# Substitutions in a minibinder against a Pyrobaculum EVE domain-containing protein

The target was an EVE domain-containing protein from Pyrobaculum.

Target sequence: MYLLFKGRLANFSHSLLDYLERRSALIRRFLPGVFLWGASRRNSLLQEGAHVFLYVAKEVGFPGGVVLYGVLQKPEELLEKYWPEGEWPILLPIKVERLAPGVAESPLDPSRWRPVTLAQLQQIGVRVLPSPAQPLPEEKAKALLSLLR

Starting minibinder: HRRRRLRELREAAKRDLAELLAEFERERDPDRIFDLMAEMMGIGFFLGAPPDDDRLESFYDGVRRMRRGEGMSPEEREEVRADVADYFQRVLSQ

Co-folded model of the target and the binder:
């Protein structure tokens, strides 16, 4: 199963800094290399072992696009507020396999990141929908992965 | 055994969609309606063919107008909701 997750820059940046610095009590429950994401509800698509990409929406100073690829770990209930925006009672731990260029090197400066952009996604036939977890056909997911250096 | 696991996953996804659709039909907050439609769209992509581009655009345009309160009559609001609901009812019946 390949899924495209979506989020906003503020929440991604929060998770990114915690992934790199490992300061929160929550992240310390997981092995190094785990990135914490969230969902508003469980559903049957959110299964351990799913291959996941994370698309971060465009904002001032960031063109938008796919910034992360990894493997979904077991979803858990989250009884605390972790992200600055919204309510995310389902914790989605991701074992990170790739980050877009610049993300780890300049985590506080999204203008230096080189995401797989919306234009590139359109070129490989991936429509980006508002859905929080969008299934991708395997052939398109593999094309996306080859673009995410 | 892979066929059995895939069939079980598809049946679980149908149950998820049915639950979401029931919530969608009773929800009145435009922000919640948008979120429910977005969730249903992800499940629907897994279960079958997505709406064509024109229908997809129409669904999101209608709900986006509803969220912004942009001159939509109660009748227009119900028509948008009904169109979205009818689509996902057809997905469930397949």
């Amino acid at each position: 199963m390949y899924l495209l997750f979506k989020g906003r820059l503020a929440n991604f940046s929060h998770s990114l800094l915690d992934y790199l610095e490992r300061r929160s009590a929550l992240i310390r429950r997981f092995l190094p290399g785990v990135f914490l994401w969230g969902a508003s509800r469980r559903n049957s698509l959110l299964q351990e072992g799913a291959h996941v990409f994370l698309y971060v929406a465009k904002e001032v100073g960031f063109p938008g696009g796919v910034v992360l690829y990894g493997v979904l770990q077991k979803p858990e209930e989250l009884l605390e507020k972790y992200w600055p925006e919204g309510e995310w009672p389902i914790l989605l731990p991701i074992k990170v396999e790739r980050l877009a260029p610049g993300v780890a090197e300049s985590p506080l400066d999204p203008s230096r990141w080189r995401p797989v952009t919306l234009a590139q996604l359109q070129q490989i036939g991936v429509r980006v929908l508002p859905s929080p977890a969008q299934p991708l056909p395997e052939e398109k997911a593999k094309a996306l992965l080859s673009l995410l250096r | 055994h892979r066929r059995r696991r895939l069939r079980e996953l598809r049946e679980a996804a149908k149950r998820d969609l049915a639950e979401l659709l029931a919530e969608f039909e009773r929800e009145r907050d435009p922000d919640r309606i948008f979120d429910l439609m977005a969730e249903m769209m992800g499940i629907g992509f897994f279960l079958g063919a997505p709406p064509d581009d024109d229908r997809l655009e129409s669904f999101y345009d209608g709900v986006r107008r509803m969220r912004r309160g942009e001159g939509m009559s109660p009748e227009e609001r119900e028509e948008v909701r009904a169109d979205v609901a009818d689509y996902f009812q057809r997905v469930l019946s397949q």

Every structure and binding outcome described here was predicted by computation, and none was measured.

Step 1. The substitution F46→L replaced a ring on binder helix 2 that lay against target M1 and L45. Of the two, the starting design and the variant, the starting design was the better predicted binder, and it remained the reference. The leucine kept the contact with L45 but not with M1, which suggested that spanning both required a larger side chain.

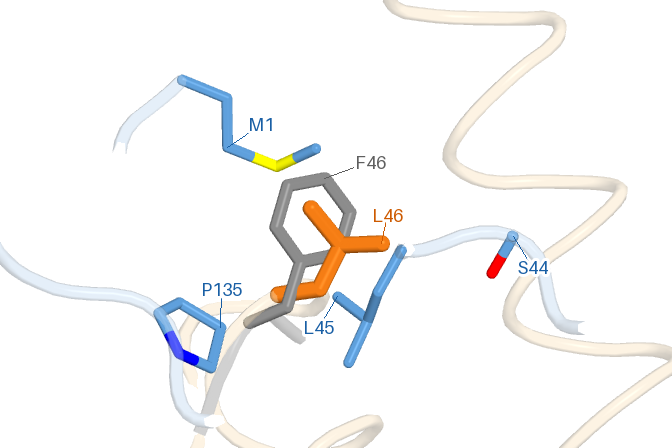
F46→L with target M1, S44, L45 and P135, showing the old side chain in gray, the new one in orange and target residues in blue. In every panel, a dashed line is a polar contact in that particular model; the description keeps to bonds found in a majority of the models.

Step 2. G42→D added a side chain on helix 2, where glycine had only grazed target L45, S131, A133 and P135. Predicted binding strength was higher than for the reference, and the substitution was carried forward. The aspartate hydrogen-bonded to S131 and the backbone of A133 and rested against A133 and P135. Nearby, binder A38 shifted its contact from target P130 to S131, and binder E39 gained a salt bridge to target R41. The carboxylate probably helped by satisfying polar groups that glycine could not reach.

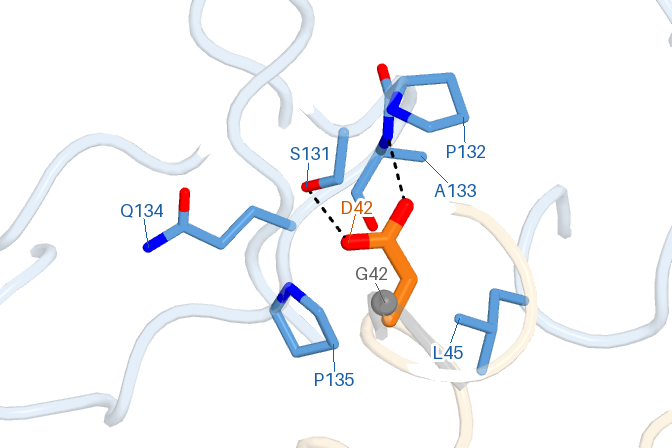
G42→D with target L45, S131, P132, A133, Q134 and P135.

Step 3. D16→P replaced a helix 1 aspartate that touched target N43 and hydrogen-bonded to both the side chain and backbone of target S44. On the predictions, this was a large loss for binding, and it was discarded. The variant could not be placed reliably on the target. Proline cannot make those hydrogen bonds and may also have distorted the helix.

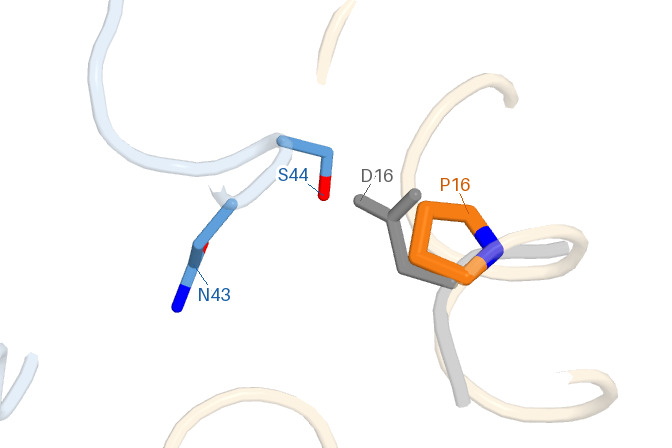
D16→P with target N43 and S44.

Step 4. F46→Y added a hydroxyl to the binder ring that contacted target M1 and L45. Neither the variant nor the reference was clearly the better predicted binder, so F46 was retained. Tyrosine preserved both contacts. Together with step 1, this suggested that the aromatic ring mattered and the hydroxyl added little.

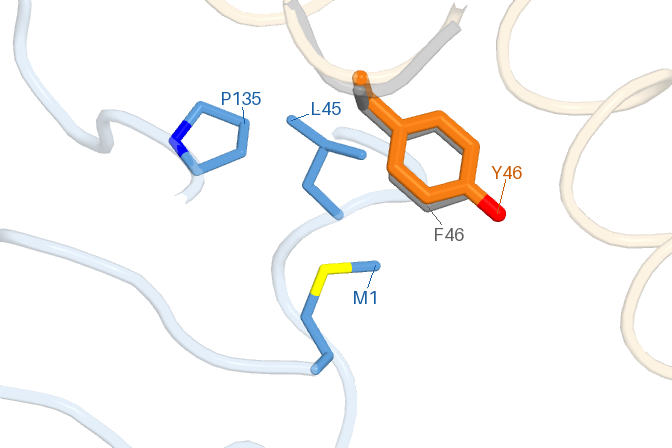
F46→Y with target M1, L45 and P135.

Step 5. M41→K changed a helix 2 methionine in marginal contact with target L129. Computed binding strength fell far below that of the reference, which was kept. The lysine lay against L129, while binder D53 lost its salt bridge to target R127 and binder L56 lost contact with L129. A positive charge was plausibly costly beside a hydrophobic residue on a target loop that already carried an arginine.

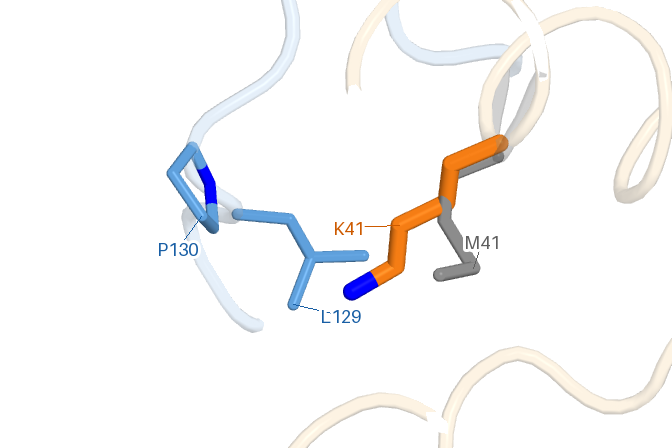
M41→K with target L129 and P130.

Step 6. F45→I exchanged a helix 2 ring, seated against target L129 and P135, for a branched aliphatic side chain. As modelled, this was a gain for binding, and the variant became the reference. Isoleucine kept both contacts. Binder E57 replaced D53 as a salt-bridge partner of target R127, and binder I43 gained contact with target N43. Binder E39 lost its salt bridge to target R41, and binder L56 its contact with L129. The smaller side chain may have let the helices settle more favorably, although these mixed changes gave no single explanation.

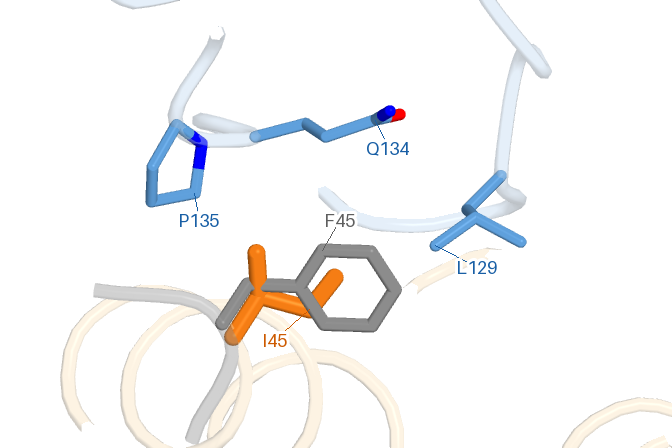
F45→I with target L129, Q134 and P135.

Step 7. R28→T altered a binder loop residue that had no persistent contact with the target. Between variant and reference, the predictions favored neither, and R28 stayed. The threonine also made no lasting contact, as expected for a position away from the interface.

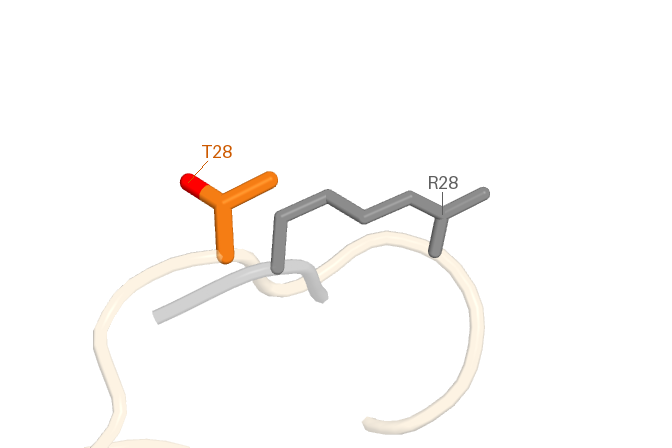
R28→T, with no target residue near enough to be drawn.

Step 8. A38→S + E39→I changed adjacent residues on helix 2. The alanine had lightly brushed target P130, S131 and P132, while the glutamate had hydrogen-bonded to target S40 and N43 and lain against target R41. Predicted binding strength exceeded that of the reference, and both substitutions were carried forward. The serine remained peripheral, and the isoleucine kept the R41 contact without the hydrogen bonds. Binder D35 now bonded to S40, and binder D42 gained contact with P132. Isoleucine may have suited the aliphatic stem of R41, but the effects of the two substitutions were not separated.

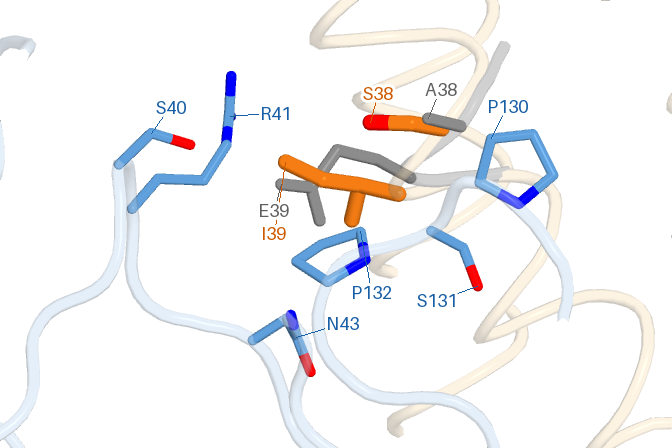
A38→S + E39→I with target S40, R41, N43, P130, S131 and P132.

Step 9. E57→D shortened a helix 3 side chain that formed a salt bridge with target R127. By computation, this made little difference to binding, and the reference was unchanged. Aspartate kept the salt bridge, and a backbone hydrogen bond to R127 moved from binder D52 to P51. The flexible arginine apparently accommodated either length.

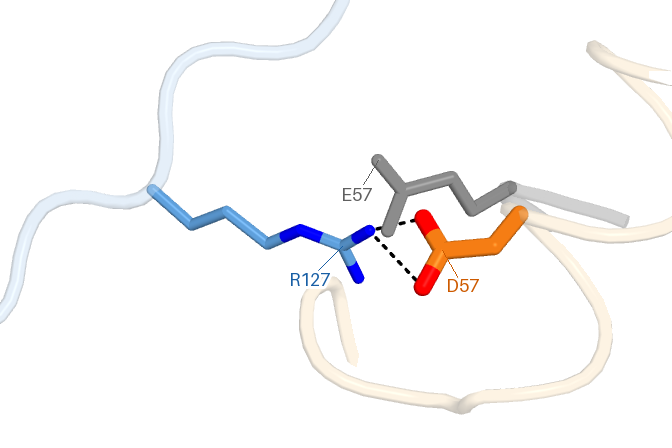
E57→D with target R127.

Step 10. E57→N removed the charge from the same partner of target R127. Neither design emerged as the stronger predicted binder, so E57 was retained. Asparagine made a hydrogen bond to R127 in place of the salt bridge, and packing along helix 2 showed both gains and losses. A neutral polar partner seemed sufficient at this position.

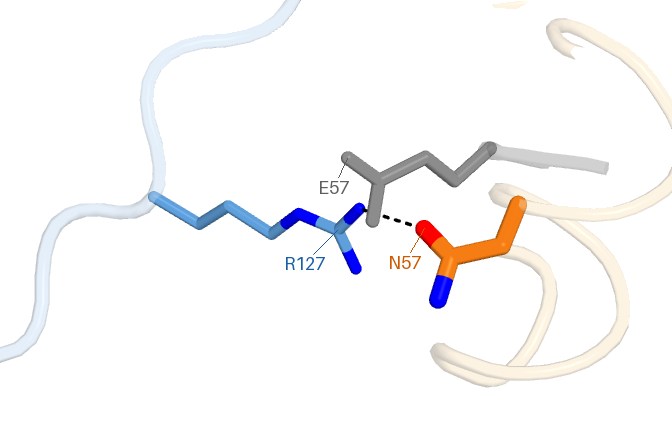
E57→N with target R127.

Step 11. F46→Y + Y60→F altered two binder rings, the first lying against target M1 and L45 and the second, on helix 3, against target P130. Modelled binding strength was level with the reference, and the pair was not adopted. Both rings kept their partners. Contact with target P132 passed from binder D42 to I39, and contact with target L129 from binder I45 to M41. Given step 4, both sites probably depended little on a hydroxyl.

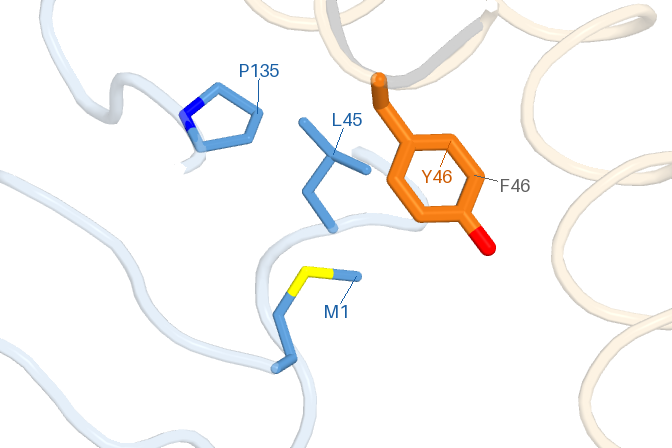
F46→Y with target M1, L45 and P135.

Step 12. S38→D placed a charge on helix 2, where serine had only skimmed target P130, S131 and P132. The predicted effect on binding was negligible, and S38 stayed. The aspartate fitted more closely against S131 and P132, and binder R32 no longer sat near the like charge of target R41. However, binder D35 lost its hydrogen bond to target S40, and binder D42 its contact with P132. These changes may have cancelled out.

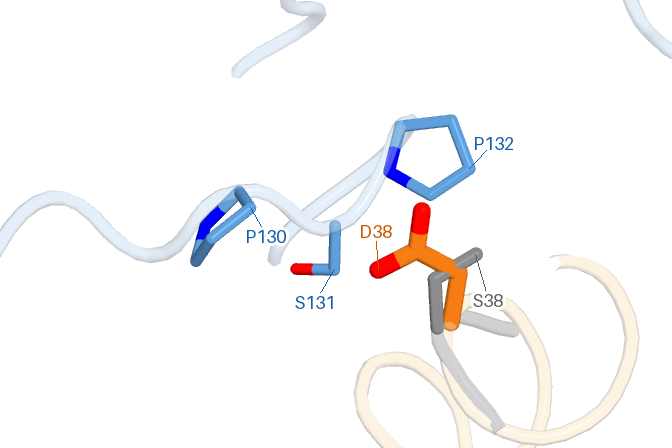
S38→D with target P130, S131 and P132.

Step 13. D42→M replaced the binder aspartate that sat against target S131, P132 and A133 and hydrogen-bonded to S131 and the backbone of A133 and Q134. Of the two designs, the reference was by far the better predicted binder and was kept. Methionine touched target L3, L45 and A133 but made none of those hydrogen bonds, and binder I43 and I45 lost contact with target L45 and L129, respectively. Hydrophobic contact apparently could not replace the polar network.

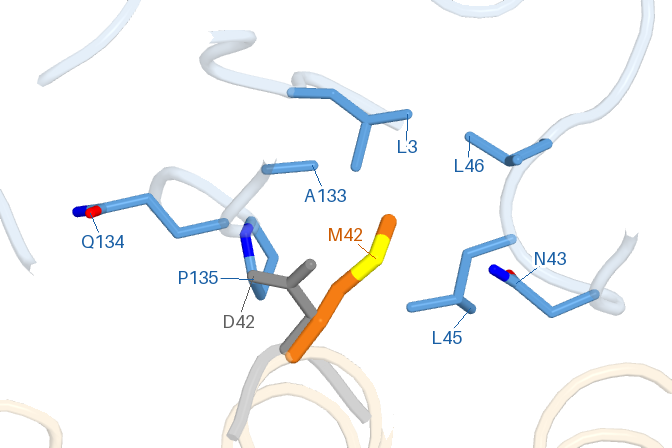
D42→M with target L3, N43, L45, L46, A133, Q134 and P135.

Step 14. D42→F + E57→Y put aromatic rings in place of the aspartate bonded to target S131, A133 and Q134 and the glutamate paired with target R127. Expected binding strength was lower than for the reference, and the pair was dropped. The phenylalanine contacted target L3, L45, L46, A133, Q134 and P135, and the tyrosine lay against target R127 and L129. This broad packing seemed not to repay the lost hydrogen bonds and salt bridge, although the cost could not be assigned to either substitution alone.

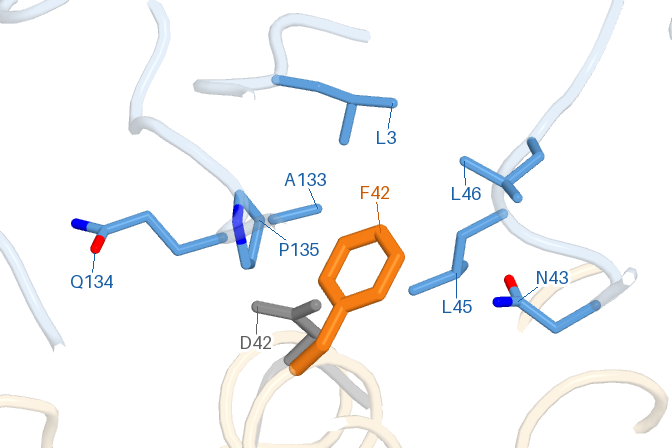
D42→F with target L3, N43, L45, L46, A133, Q134 and P135.

Step 15. D16→A truncated the helix 1 aspartate that touched target N43 and hydrogen-bonded to target S44. In the models this was a large loss for binding, and D16 was retained. Alanine hardly reached S44, and binder L9, D42 and I43 lost contact with target S44, P132 and N43, respectively. Because alanine favors helices, the missing carboxylate was a likelier common cause here and in step 3 than helix disruption.

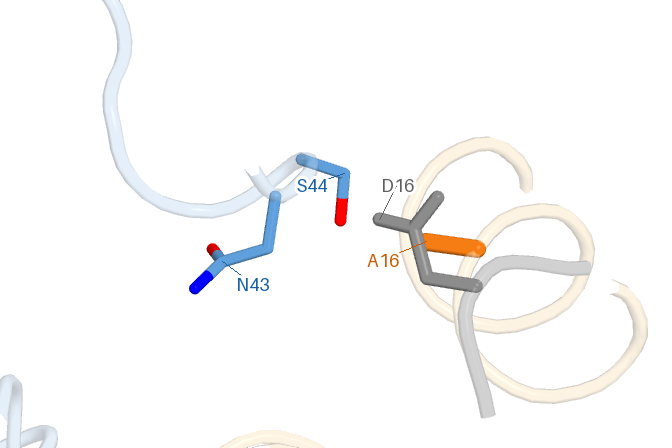
D16→A with target N43 and S44.

Step 16. A13→R enlarged a helix 1 residue whose backbone hydrogen-bonded to target S44. The better predicted binder, by a wide margin, was the reference, which again stood. No dependable binding arrangement was found for the variant, so its contacts could not be assessed. A bulky side chain may have blocked the close approach that the backbone bond required.

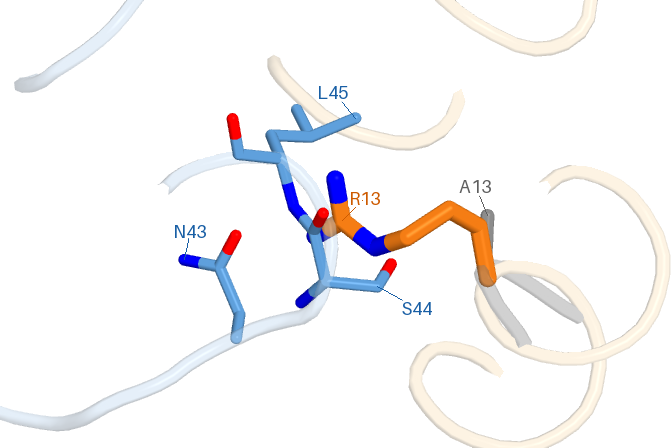
A13→R, overlaid on the pose of the reference, with target N43, S44 and L45.

Step 17. D53→Q changed a binder loop aspartate that by then made only glancing contact with target R127. Predicted binding strength roughly matched the reference, and D53 stayed. The glutamine hydrogen-bonded to R127, while packing contacts elsewhere were both gained and lost. Another partner probably offered little to an arginine already engaged by binder D52, D54 and E57.

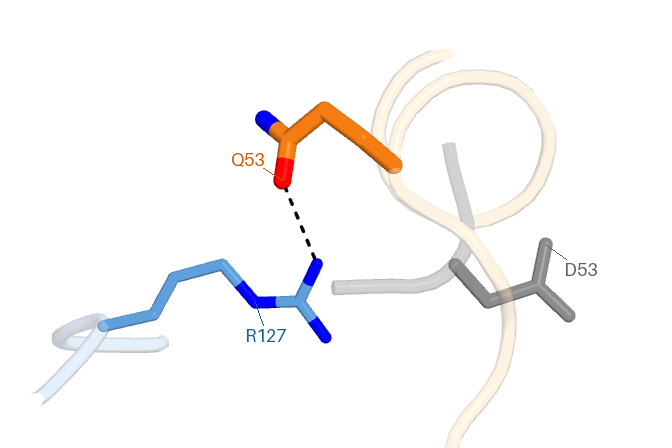
D53→Q with target R127.

Step 18. D42→P replaced the helix 2 aspartate that hydrogen-bonded to target S131, A133 and Q134. The computed result was a large loss for binding, and the variant was discarded. Proline touched S131 and A133 without hydrogen bonding, binder D35 lost its bond to target S40, and binder I45 lost contact with target L129. As in steps 13 and 14, the absent carboxylate probably contributed, here perhaps compounded by helix strain.

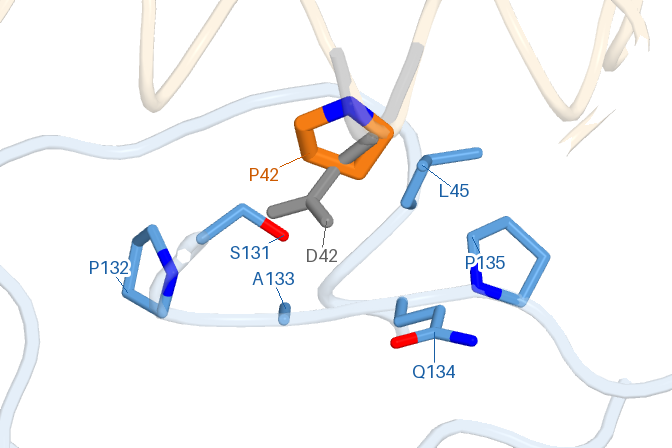
D42→P with target L45, S131, P132, A133, Q134 and P135.

The best design overall was the reference established in step 8, carrying A38→S + E39→I + G42→D + F45→I. It was predicted to bind far better than the starting design, and its interface was modelled with confidence.

Final sequence: HRRRRLRELREAAKRDLAELLAEFERERDPDRIFDLMSIMMDIGIFLGAPPDDDRLESFYDGVRRMRRGEGMSPEEREEVRADVADYFQRVLSQ

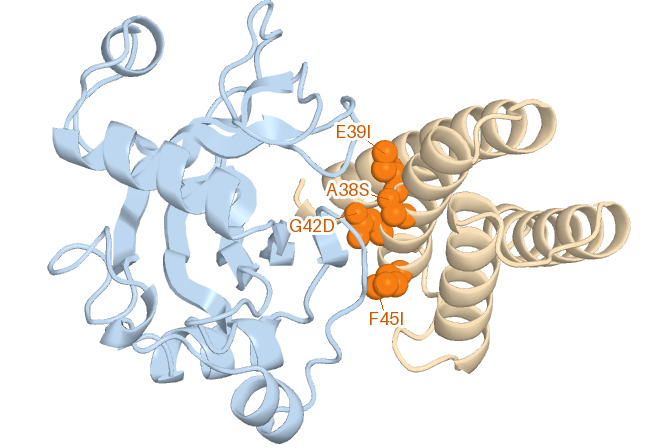
The whole final complex, with the target in pale blue, the binder in pale orange and side chains that differ from the start as orange spheres.

Overall, the predictions favored a binder anchored by two aspartates, D16 bonded to target S44 and D42 bonded to target S131 and the backbone of A133 and Q134. Around these anchors they favored a small residue at binder position 13, isoleucine over phenylalanine at 45 against target L129 and P135, and an aromatic ring at 46 spanning target M1 and L45. Binder S38 and I39 were favored as a pair, with aspartate also tolerated at 38. Requirements were looser near target R127, where acidic or amide side chains served at binder positions 53 and 57, and at target P130, which accepted tyrosine or phenylalanine at binder position 60. The predictions disfavored arginine at binder position 13, lysine at 41, leucine at 46, and every variant that traded an anchoring aspartate for proline or another nonpolar residue, even when the replacement touched more of the target.